Substitutions in an antibody Fv against an HTH HARE-type domain

The target is an HTH HARE-type domain-containing protein from the Terrabacteria group.

Target sequence: MTVDDWVLEAVQLAGANGATVRDVQRRIDERHYEELAIDTIEASLATLLISERVTEQDGRWTFVRKTTKEDALKRLFGDA

Starting Fv, with heavy (HC) and light (LC) chains each numbered sequentially: VH: EVTLKESGPALVKPTQTLTLTCTFSGFSIATSFFTYGWIRQPPGKALEWLANIRFDDEKWYNPSLKNRLTISKDTSKNQVVLTMTNMDPVDTATYYCARGVAFGLSVWGQGTMVTVSS VL: DIQMTQSPSSLSASVGDRVTITCLASEDIKLNLAWYQQKPGKAPKLLIYAASKLQSGVPSRFSGSGSGTDYTLTISSLQPEDFATYYCQQSWSYPRTFGGGTKVEIK

Folding the sequences together gives this model.
């Protein structure tokens, strides 16, 4: 498991309300027993933002759930 | 609405210390998780980054000015303060404060012009 | 320190033109690039962050692209309000560094 996996997990678990950097730090500490430095979490969030796994608004980070065109076609017509 | 306003002297004499204050409205720096920066721009010239302070009080300075700059937060007044020592006429510029996250400064103050002259 | 070289330093264009501005970093900045617009007498305004992501409220005629050391800001159809100076800034490392600016003027 990478730091990015832990950070993404923490953001995803925060749901629609989103997570601050401190929320992410606390959730990782609670779940994985590791207090990551703020620098490490911010670098990870930047990486995840660039790869479109999270978004940021006003200091809160939320998980990006993407539905691809392929995924949508699968739901309508099943696997072909 | 979030606003940032720079305040300080318009005129400073050479060798004096400049103190600039950025006052925030519409949010609290005590309970927010942003990075705050100071940027200056000499008349007709490019933007120059001076310093950043992060919500956890971590600080970064332009190394060409490192021994002259001090950045701090005053959470009780909802302010960020920049101090710059030993002012010189080449330091004449508009000084901006700004707020953002690691990848960009999304909210800026209007700027304050500081002239350094005898 | 990462140096940002911006080109051209100025250009003249007409309303409706496609405008491109380039920014070269002295080393790989991993898409950590922002573009700012500045009008005379005003503060800079963030347009693009993370090389290609449009800031809220910015018109879709603005786009950013690039990777590694080479980045581009494009205005697909120049409007009267787009005559301004544009700056790139890298956010990969400290110190933060700006490009020298590109002034876009009316032809």
């Amino acid at each position: 498991m990478t730091v990015d996996d832990w950070v993404l997990e923490a953001v995803q678990l925060a749901g629609a309300n989103g997570a601050t950097v401190r929320d992410v730090q606390r959730r990782i500490d609670e779940r994985h027993y590791e207090e990551l430095a703020i620098d490490t979490i911010e670098a990870s969030l930047a990486t995840l933002l660039i790869s479109e796994r999270v978004t940021e608004q006003d200091g809160r980070w939320t998980f990006v759930r993407k539905t691809t065109k392929e995924d949508a076609l699968k739901r309508l017509f099943g696997d072909a | 609405e979030v606003t940032l306003k720079e305040s300080g002297p318009a005129l400073v004499k050479p060798t004096q210390t400049l103190t600039l204050t950025c006052t925030f409205s519409g949010f609290s720096i005590a309970t927010s998780f942003f990075t705050y920066g100071w940027i200056r721009q000499p008349p007709g010239k490019a933007l120059e980054w001076l310093a950043n302070i992060r919500f956890d009080d971590e600080k970064w300075y332009n190394p060409s000015l490192k021994n002259r700059l001090t950045i701090s937060k005053d959470t009780s007044k909802n302010q960020v303060v920049l101090t710059m020592t030993n002012m010189d006429p080449v330091d004449t510029a508009t000084y901006y404060c700004a707020r953002g996250v690691a990848f960009g400064l999304s909210v800026w103050g209007q700027g304050t012009m500081v002239t350094v002259s005898s | 320190d990462i140096q940002m070289t911006q080109s051209p330093s100025s250009l003249s264009a007409s309303v409706g033109d496609r405008v491109t501005i380039t920014c070269l970093a002295s080393e790989d900045i991993k898409l950590n690039l922002a573009w700012y617009q500045q009008k005379p007498g005003k503060a800079p305004k963030l347009l693009i962050y993370a090389a290609s992501k449009l800031q809220s409220g910015v018109p879709s005629r603005f786009s950013g692209s690039g990777s590694g050391t080479d980045y581009t800001l494009t205005i697909s159809s120049l409007q009267p309000e787009d005559f301004a100076t544009y700056y790139c800034q890298q956010s990969w490392s400290y110190p933060r560094t700006f490009g020298g600016g590109t002034k876009v003027e009316i032809k």

All structures, and all verdicts on whether binding rises, falls or holds, are computed rather than measured.

1. HC valine 101 to tyrosine seems to diminish predicted affinity. The valine, in CDR-H3, rests against target Glu56, while the mutant cannot be placed reliably. An aromatic ring may be too large here. The starting Fv remains the working design.

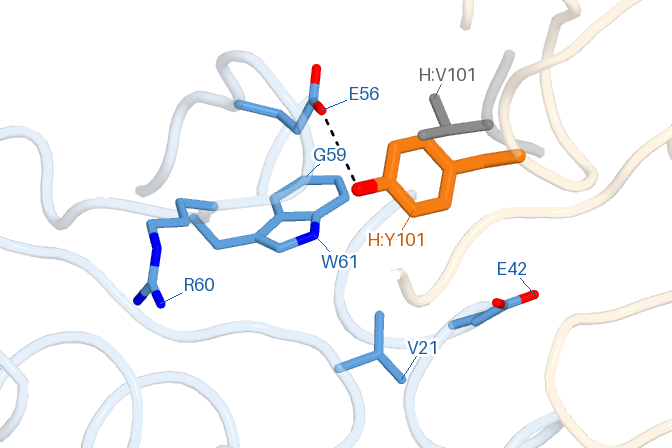
HC valine 101 (gray) to tyrosine (orange), with target residues including Glu56 and Trp61 in blue. The close-ups each come from a single predicted structure, whose polar contacts are dashed; the text follows the consensus of the predictions, so the two can differ.

2. Should the binder carry HC phenylalanine 103 to tyrosine and LC asparagine 32 to leucine, its affinity is expected to rise. The CDR-H3 ring keeps target Trp61 and trades Leu49 for Ala46. In CDR-L1, leucine settles against target Ala46 and Ile50, which asparagine only grazes. Covering this nonpolar helical patch plausibly helps, though neither substitution is tested alone. Both enter the working design.

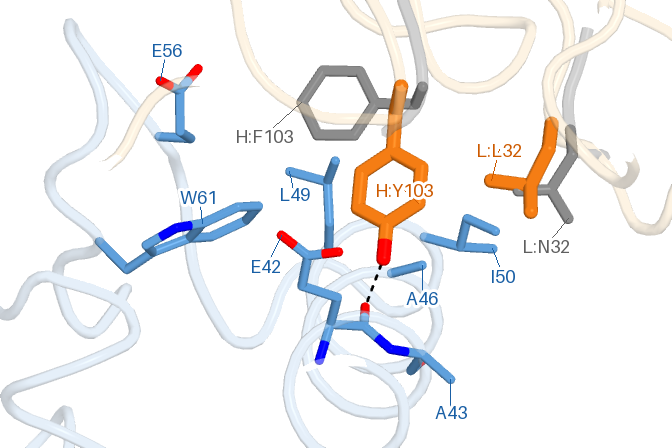
HC phenylalanine 103 to tyrosine and LC asparagine 32 to leucine, with target Ala46, Ile50 and Trp61.

3. With HC valine 101 to serine and LC lysine 53 to arginine, predicted binding goes down sharply. Beforehand, valine touches target Glu56 and the CDR-L2 lysine pairs with target Glu52; the new contacts are uncertain. Arginine preserves the charge, so lost valine packing is a possible, unproven cause.

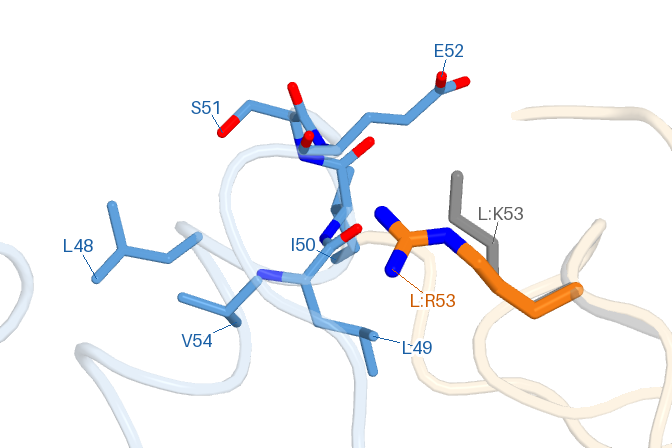
LC lysine 53 to arginine, overlaid on the earlier pose near target Leu49 and Glu52.

4. Scoring of HC arginine 54 to asparagine with HC tyrosine 103 to valine places the mutant far below the working design. The CDR-H2 arginine lies against target Ile38 and forms salt bridges with Asp39 and Glu42. No dependable complex emerges, perhaps because both that charge and the ring against target Ala46 and Trp61 are gone.

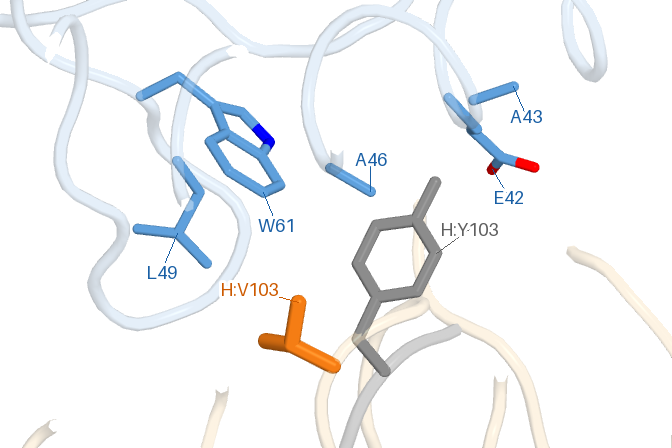
HC tyrosine 103 to valine, with target Ala46, Leu49 and Trp61.

5. HC arginine 99 to leucine with HC valine 101 to arginine seems to diminish modelled affinity greatly, leaving the binding geometry unresolved. Leucine cannot reproduce the CDR-H3 salt bridge to target Asp58. The new arginine could complement target Glu56 in charge, but may be too long for the valine's place.

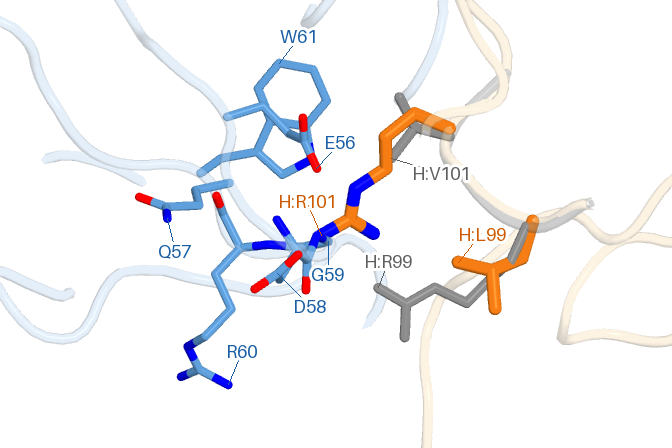
HC arginine 99 to leucine and valine 101 to arginine, overlaid on the earlier pose near target Glu56 and Asp58.

6. Should the binder carry HC phenylalanine 33 to aspartate, its predicted affinity rises greatly. This CDR-H1 phenylalanine simply leans on target Thr20 and Arg22. Aspartate keeps that packing, hydrogen-bonds to Thr20 and the backbone of Val21 and Arg22, and forms a salt bridge with Arg22. Neighbouring HC Ser32 also gains a backbone hydrogen bond to target Arg22. The carboxylate probably caps the start of the target helix, where exposed backbone amides welcome a negative charge. The substitution is kept.

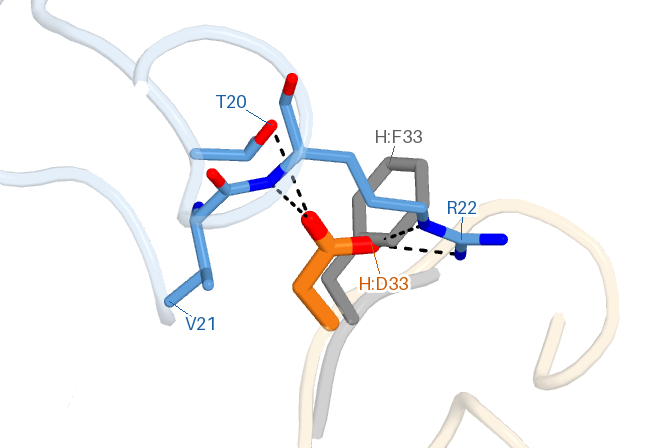
HC phenylalanine 33 to aspartate, with target Thr20, Val21 and Arg22.

7. What happens with HC arginine 54 to histidine and HC arginine 99 to glutamate is that computed binding drops steeply. The arginines pair with target Asp39, Glu42 and Asp58; their replacements have no trustworthy placement. A mostly neutral histidine and a negative glutamate presumably suit these acids poorly.

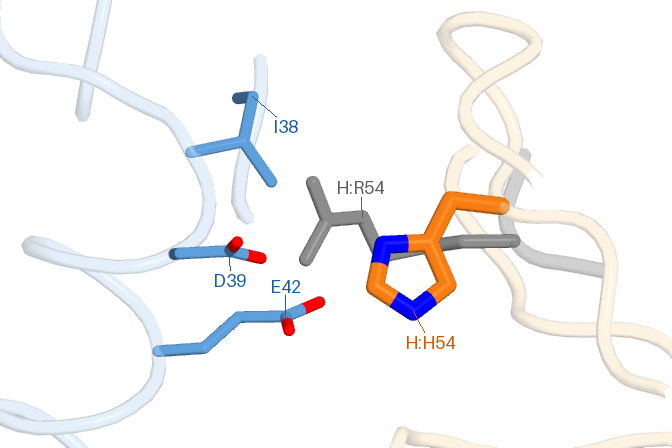
HC arginine 54 to histidine, with target Ile38, Asp39 and Glu42.

8. Scoring of HC phenylalanine 34 to lysine, HC phenylalanine 55 to aspartate and LC lysine 53 to methionine puts the mutant far beneath the working design. HC Phe34 covers target Asp58 and Gly59, HC Phe55 covers target Val21, Arg22 and Ile38, and LC Lys53 meets target Leu49 and Glu52. The mutant's contacts are undetermined, and losing either ring or the lysine's salt bridge could be responsible.

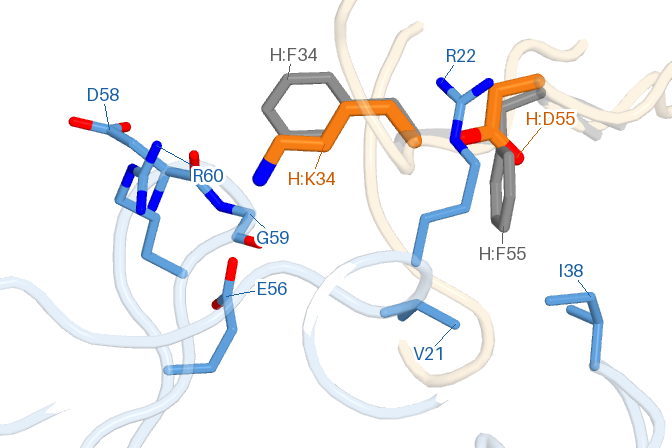
HC phenylalanine 34 to lysine and phenylalanine 55 to aspartate, overlaid on the earlier pose near target Val21, Ile38 and Asp58.

9. HC tyrosine 103 to tryptophan, LC leucine 31 to asparagine and LC tyrosine 49 to valine together seem to leave predicted affinity intact. HC Tyr103 by now touches target Leu49, Glu56 and Trp61, hydrogen-bonding to Glu56; tryptophan keeps Trp61 but shifts to Glu42, Leu45 and Ala46. LC Asn31 retains contact with target Ile50. The framework valine scarcely reaches target Leu49, which LC Ala50 takes up. LC Leu32 regains target Ala46, while HC Arg99 loses its salt bridge. Gains and losses apparently cancel, and the working design stays unchanged.

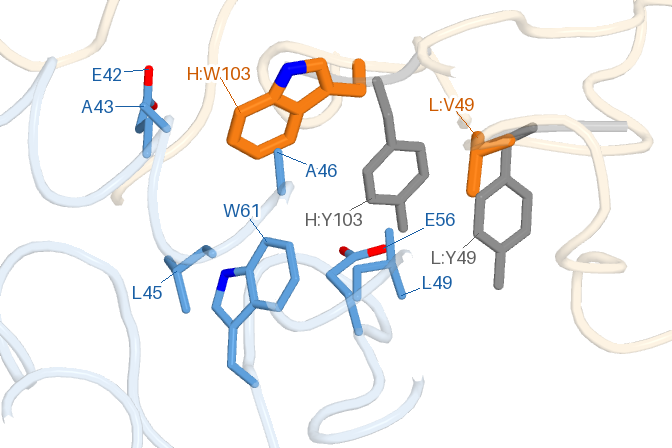
HC tyrosine 103 to tryptophan and LC tyrosine 49 to valine, with target Leu45, Leu49 and Trp61.

10. Should the binder carry HC arginine 54 to histidine and LC leucine 32 to isoleucine, its affinity is expected to fall sharply. Modelling settles on no clear arrangement. Histidine likely forfeits the salt bridges to target Asp39 and Glu42, though isoleucine's different branching might also disturb packing against target Ile50.

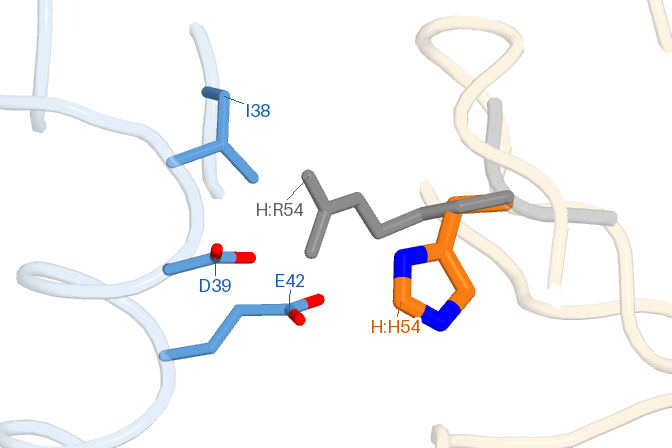
HC arginine 54 to histidine, overlaid on the earlier pose near target Ile38, Asp39 and Glu42.

11. With HC aspartate 33 to tryptophan and HC arginine 54 to lysine, predicted binding goes far down, and the complex is poorly defined. Tryptophan cannot recreate the carboxylate's bonds around target Thr20 and Arg22. Lysine keeps a positive charge for target Asp39 and Glu42, but whether that suffices cannot be read from this pair.

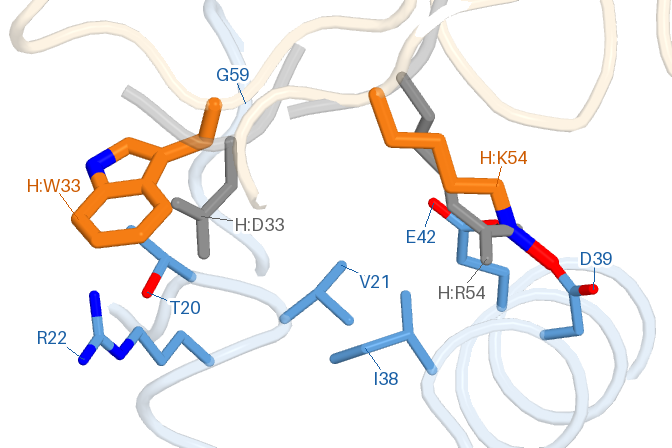
HC aspartate 33 to tryptophan and arginine 54 to lysine, with target Arg22, Asp39 and Glu42.

12. Scoring of HC serine 32 to tryptophan places it far below the working design, without a reliable bound structure. Serine's hydrogen bond to target Arg22 runs through the backbone, so a bulky side chain may act indirectly, by distorting CDR-H1 beside HC Asp33.

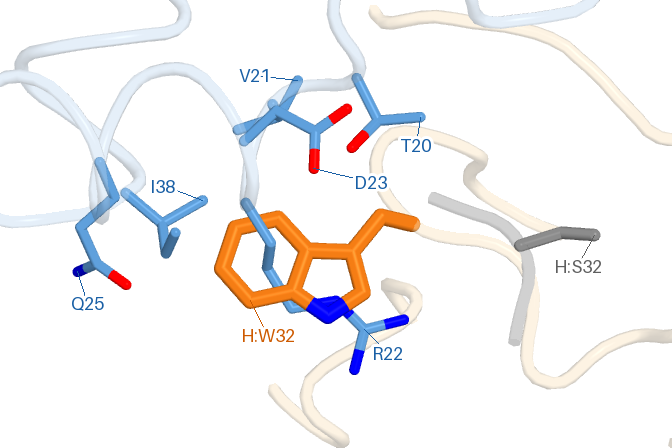
HC serine 32 to tryptophan, overlaid on the earlier pose near target Thr20, Arg22 and Asp23.

13. HC alanine 30 to serine seems to leave computed affinity about the same. Either CDR-H1 residue only brushes target Arg22, so the added hydroxyl probably has little to engage. Alanine stays.

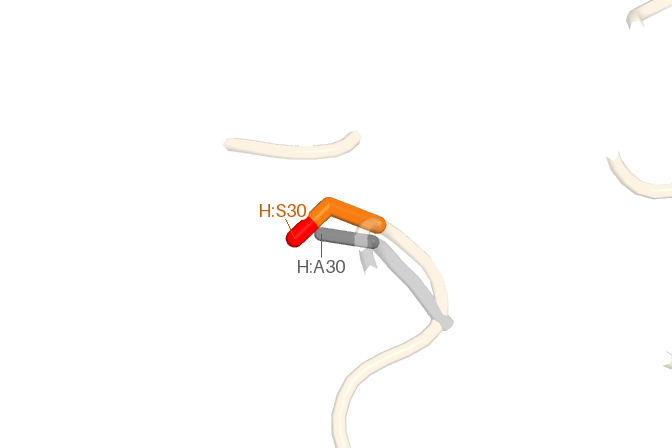
HC alanine 30 to serine, with no target residue near enough to draw.

14. Should the binder carry HC serine 32 to tyrosine, its predicted affinity falls steeply. The model is too uncertain to show whether the backbone bond to target Arg22 survives. Together with mutant 12, this suggests that the position lacks room for a ring.

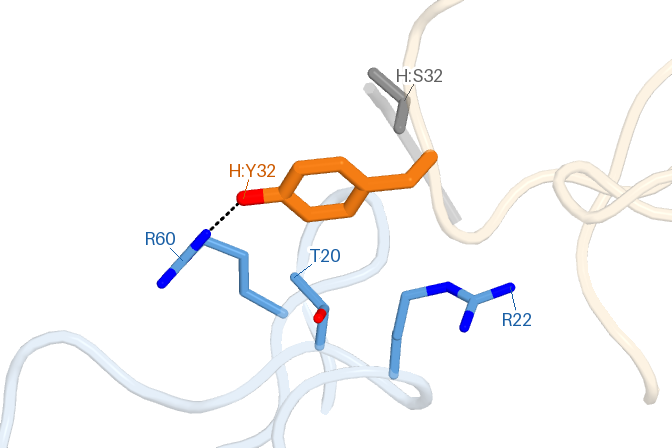
HC serine 32 to tyrosine, with target Thr20, Arg22 and Arg60.

15. With HC glutamate 58 to lysine, HC valine 101 to threonine and LC leucine 31 to glutamine, modelled binding goes up. The CDR-H2 glutamate has no lasting partner, whereas lysine forms a salt bridge with target Asp39. Threonine, shaped like valine, still meets target Glu56, and glutamine still meets target Ile50. HC Tyr103 gives up target Leu49 and its Glu56 hydrogen bond, lying against Glu42 and bonding to the backbone of Glu42 and Ala43. HC Phe34 loses target Gly59. The charge reversal plausibly contributes, but its share is not isolated. All three are kept.

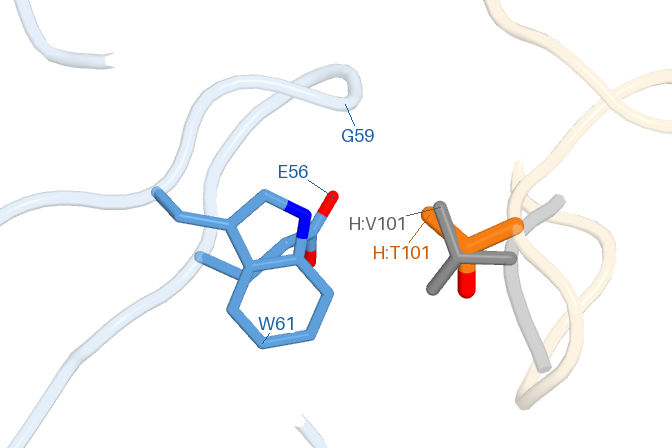
HC valine 101 to threonine, with target Glu56, Gly59 and Trp61.

Mutant 15, which inherits the substitutions of mutants 2 and 6, ranks highest, with predicted binding far above the start.

Final sequence: VH: EVTLKESGPALVKPTQTLTLTCTFSGFSIATSDFTYGWIRQPPGKALEWLANIRFDDKKWYNPSLKNRLTISKDTSKNQVVLTMTNMDPVDTATYYCARGTAYGLSVWGQGTMVTVSS VL: DIQMTQSPSSLSASVGDRVTITCLASEDIKQLLAWYQQKPGKAPKLLIYAASKLQSGVPSRFSGSGSGTDYTLTISSLQPEDFATYYCQQSWSYPRTFGGGTKVEIK

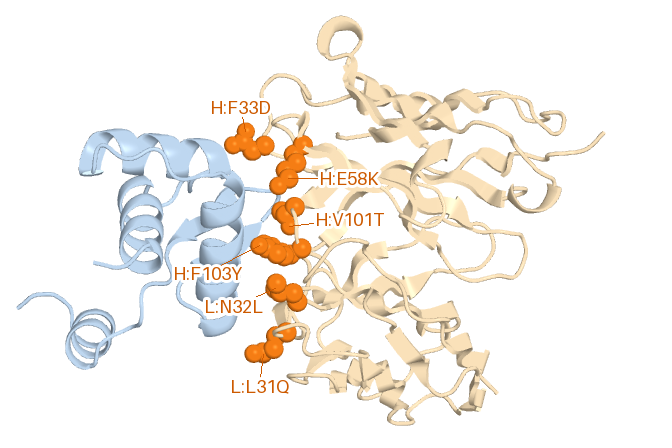
The final complex, with the target pale blue, the binder pale orange and side chains differing from the start as orange spheres.

Against this target, the predictions most clearly favor aspartate at HC 33, facing target Thr20 to Arg22, with a small serine at HC 32. They also favor positive side chains opposite target acids: HC Arg54 and Lys58 at the Asp39 and Glu42 patch, and LC Lys53 at Glu52. The case for HC Arg99 is weaker, since its salt bridge is absent from the final interface.

The preferred packing, inferred mostly from combined substitutions, uses aromatic rings at HC 34, 55 and 103, and a compact, branched threonine or valine at HC 101. LC Leu32, Tyr49 and Ala50 cover target Ala46 and Leu49, with the tyrosine also hydrogen-bonding to target Glu56, while LC 31 tolerates a polar amide against target Ile50. The predictions argue against bulky residues at HC 32, 33 or 101, and against combinations that remove the positive charge at HC 54.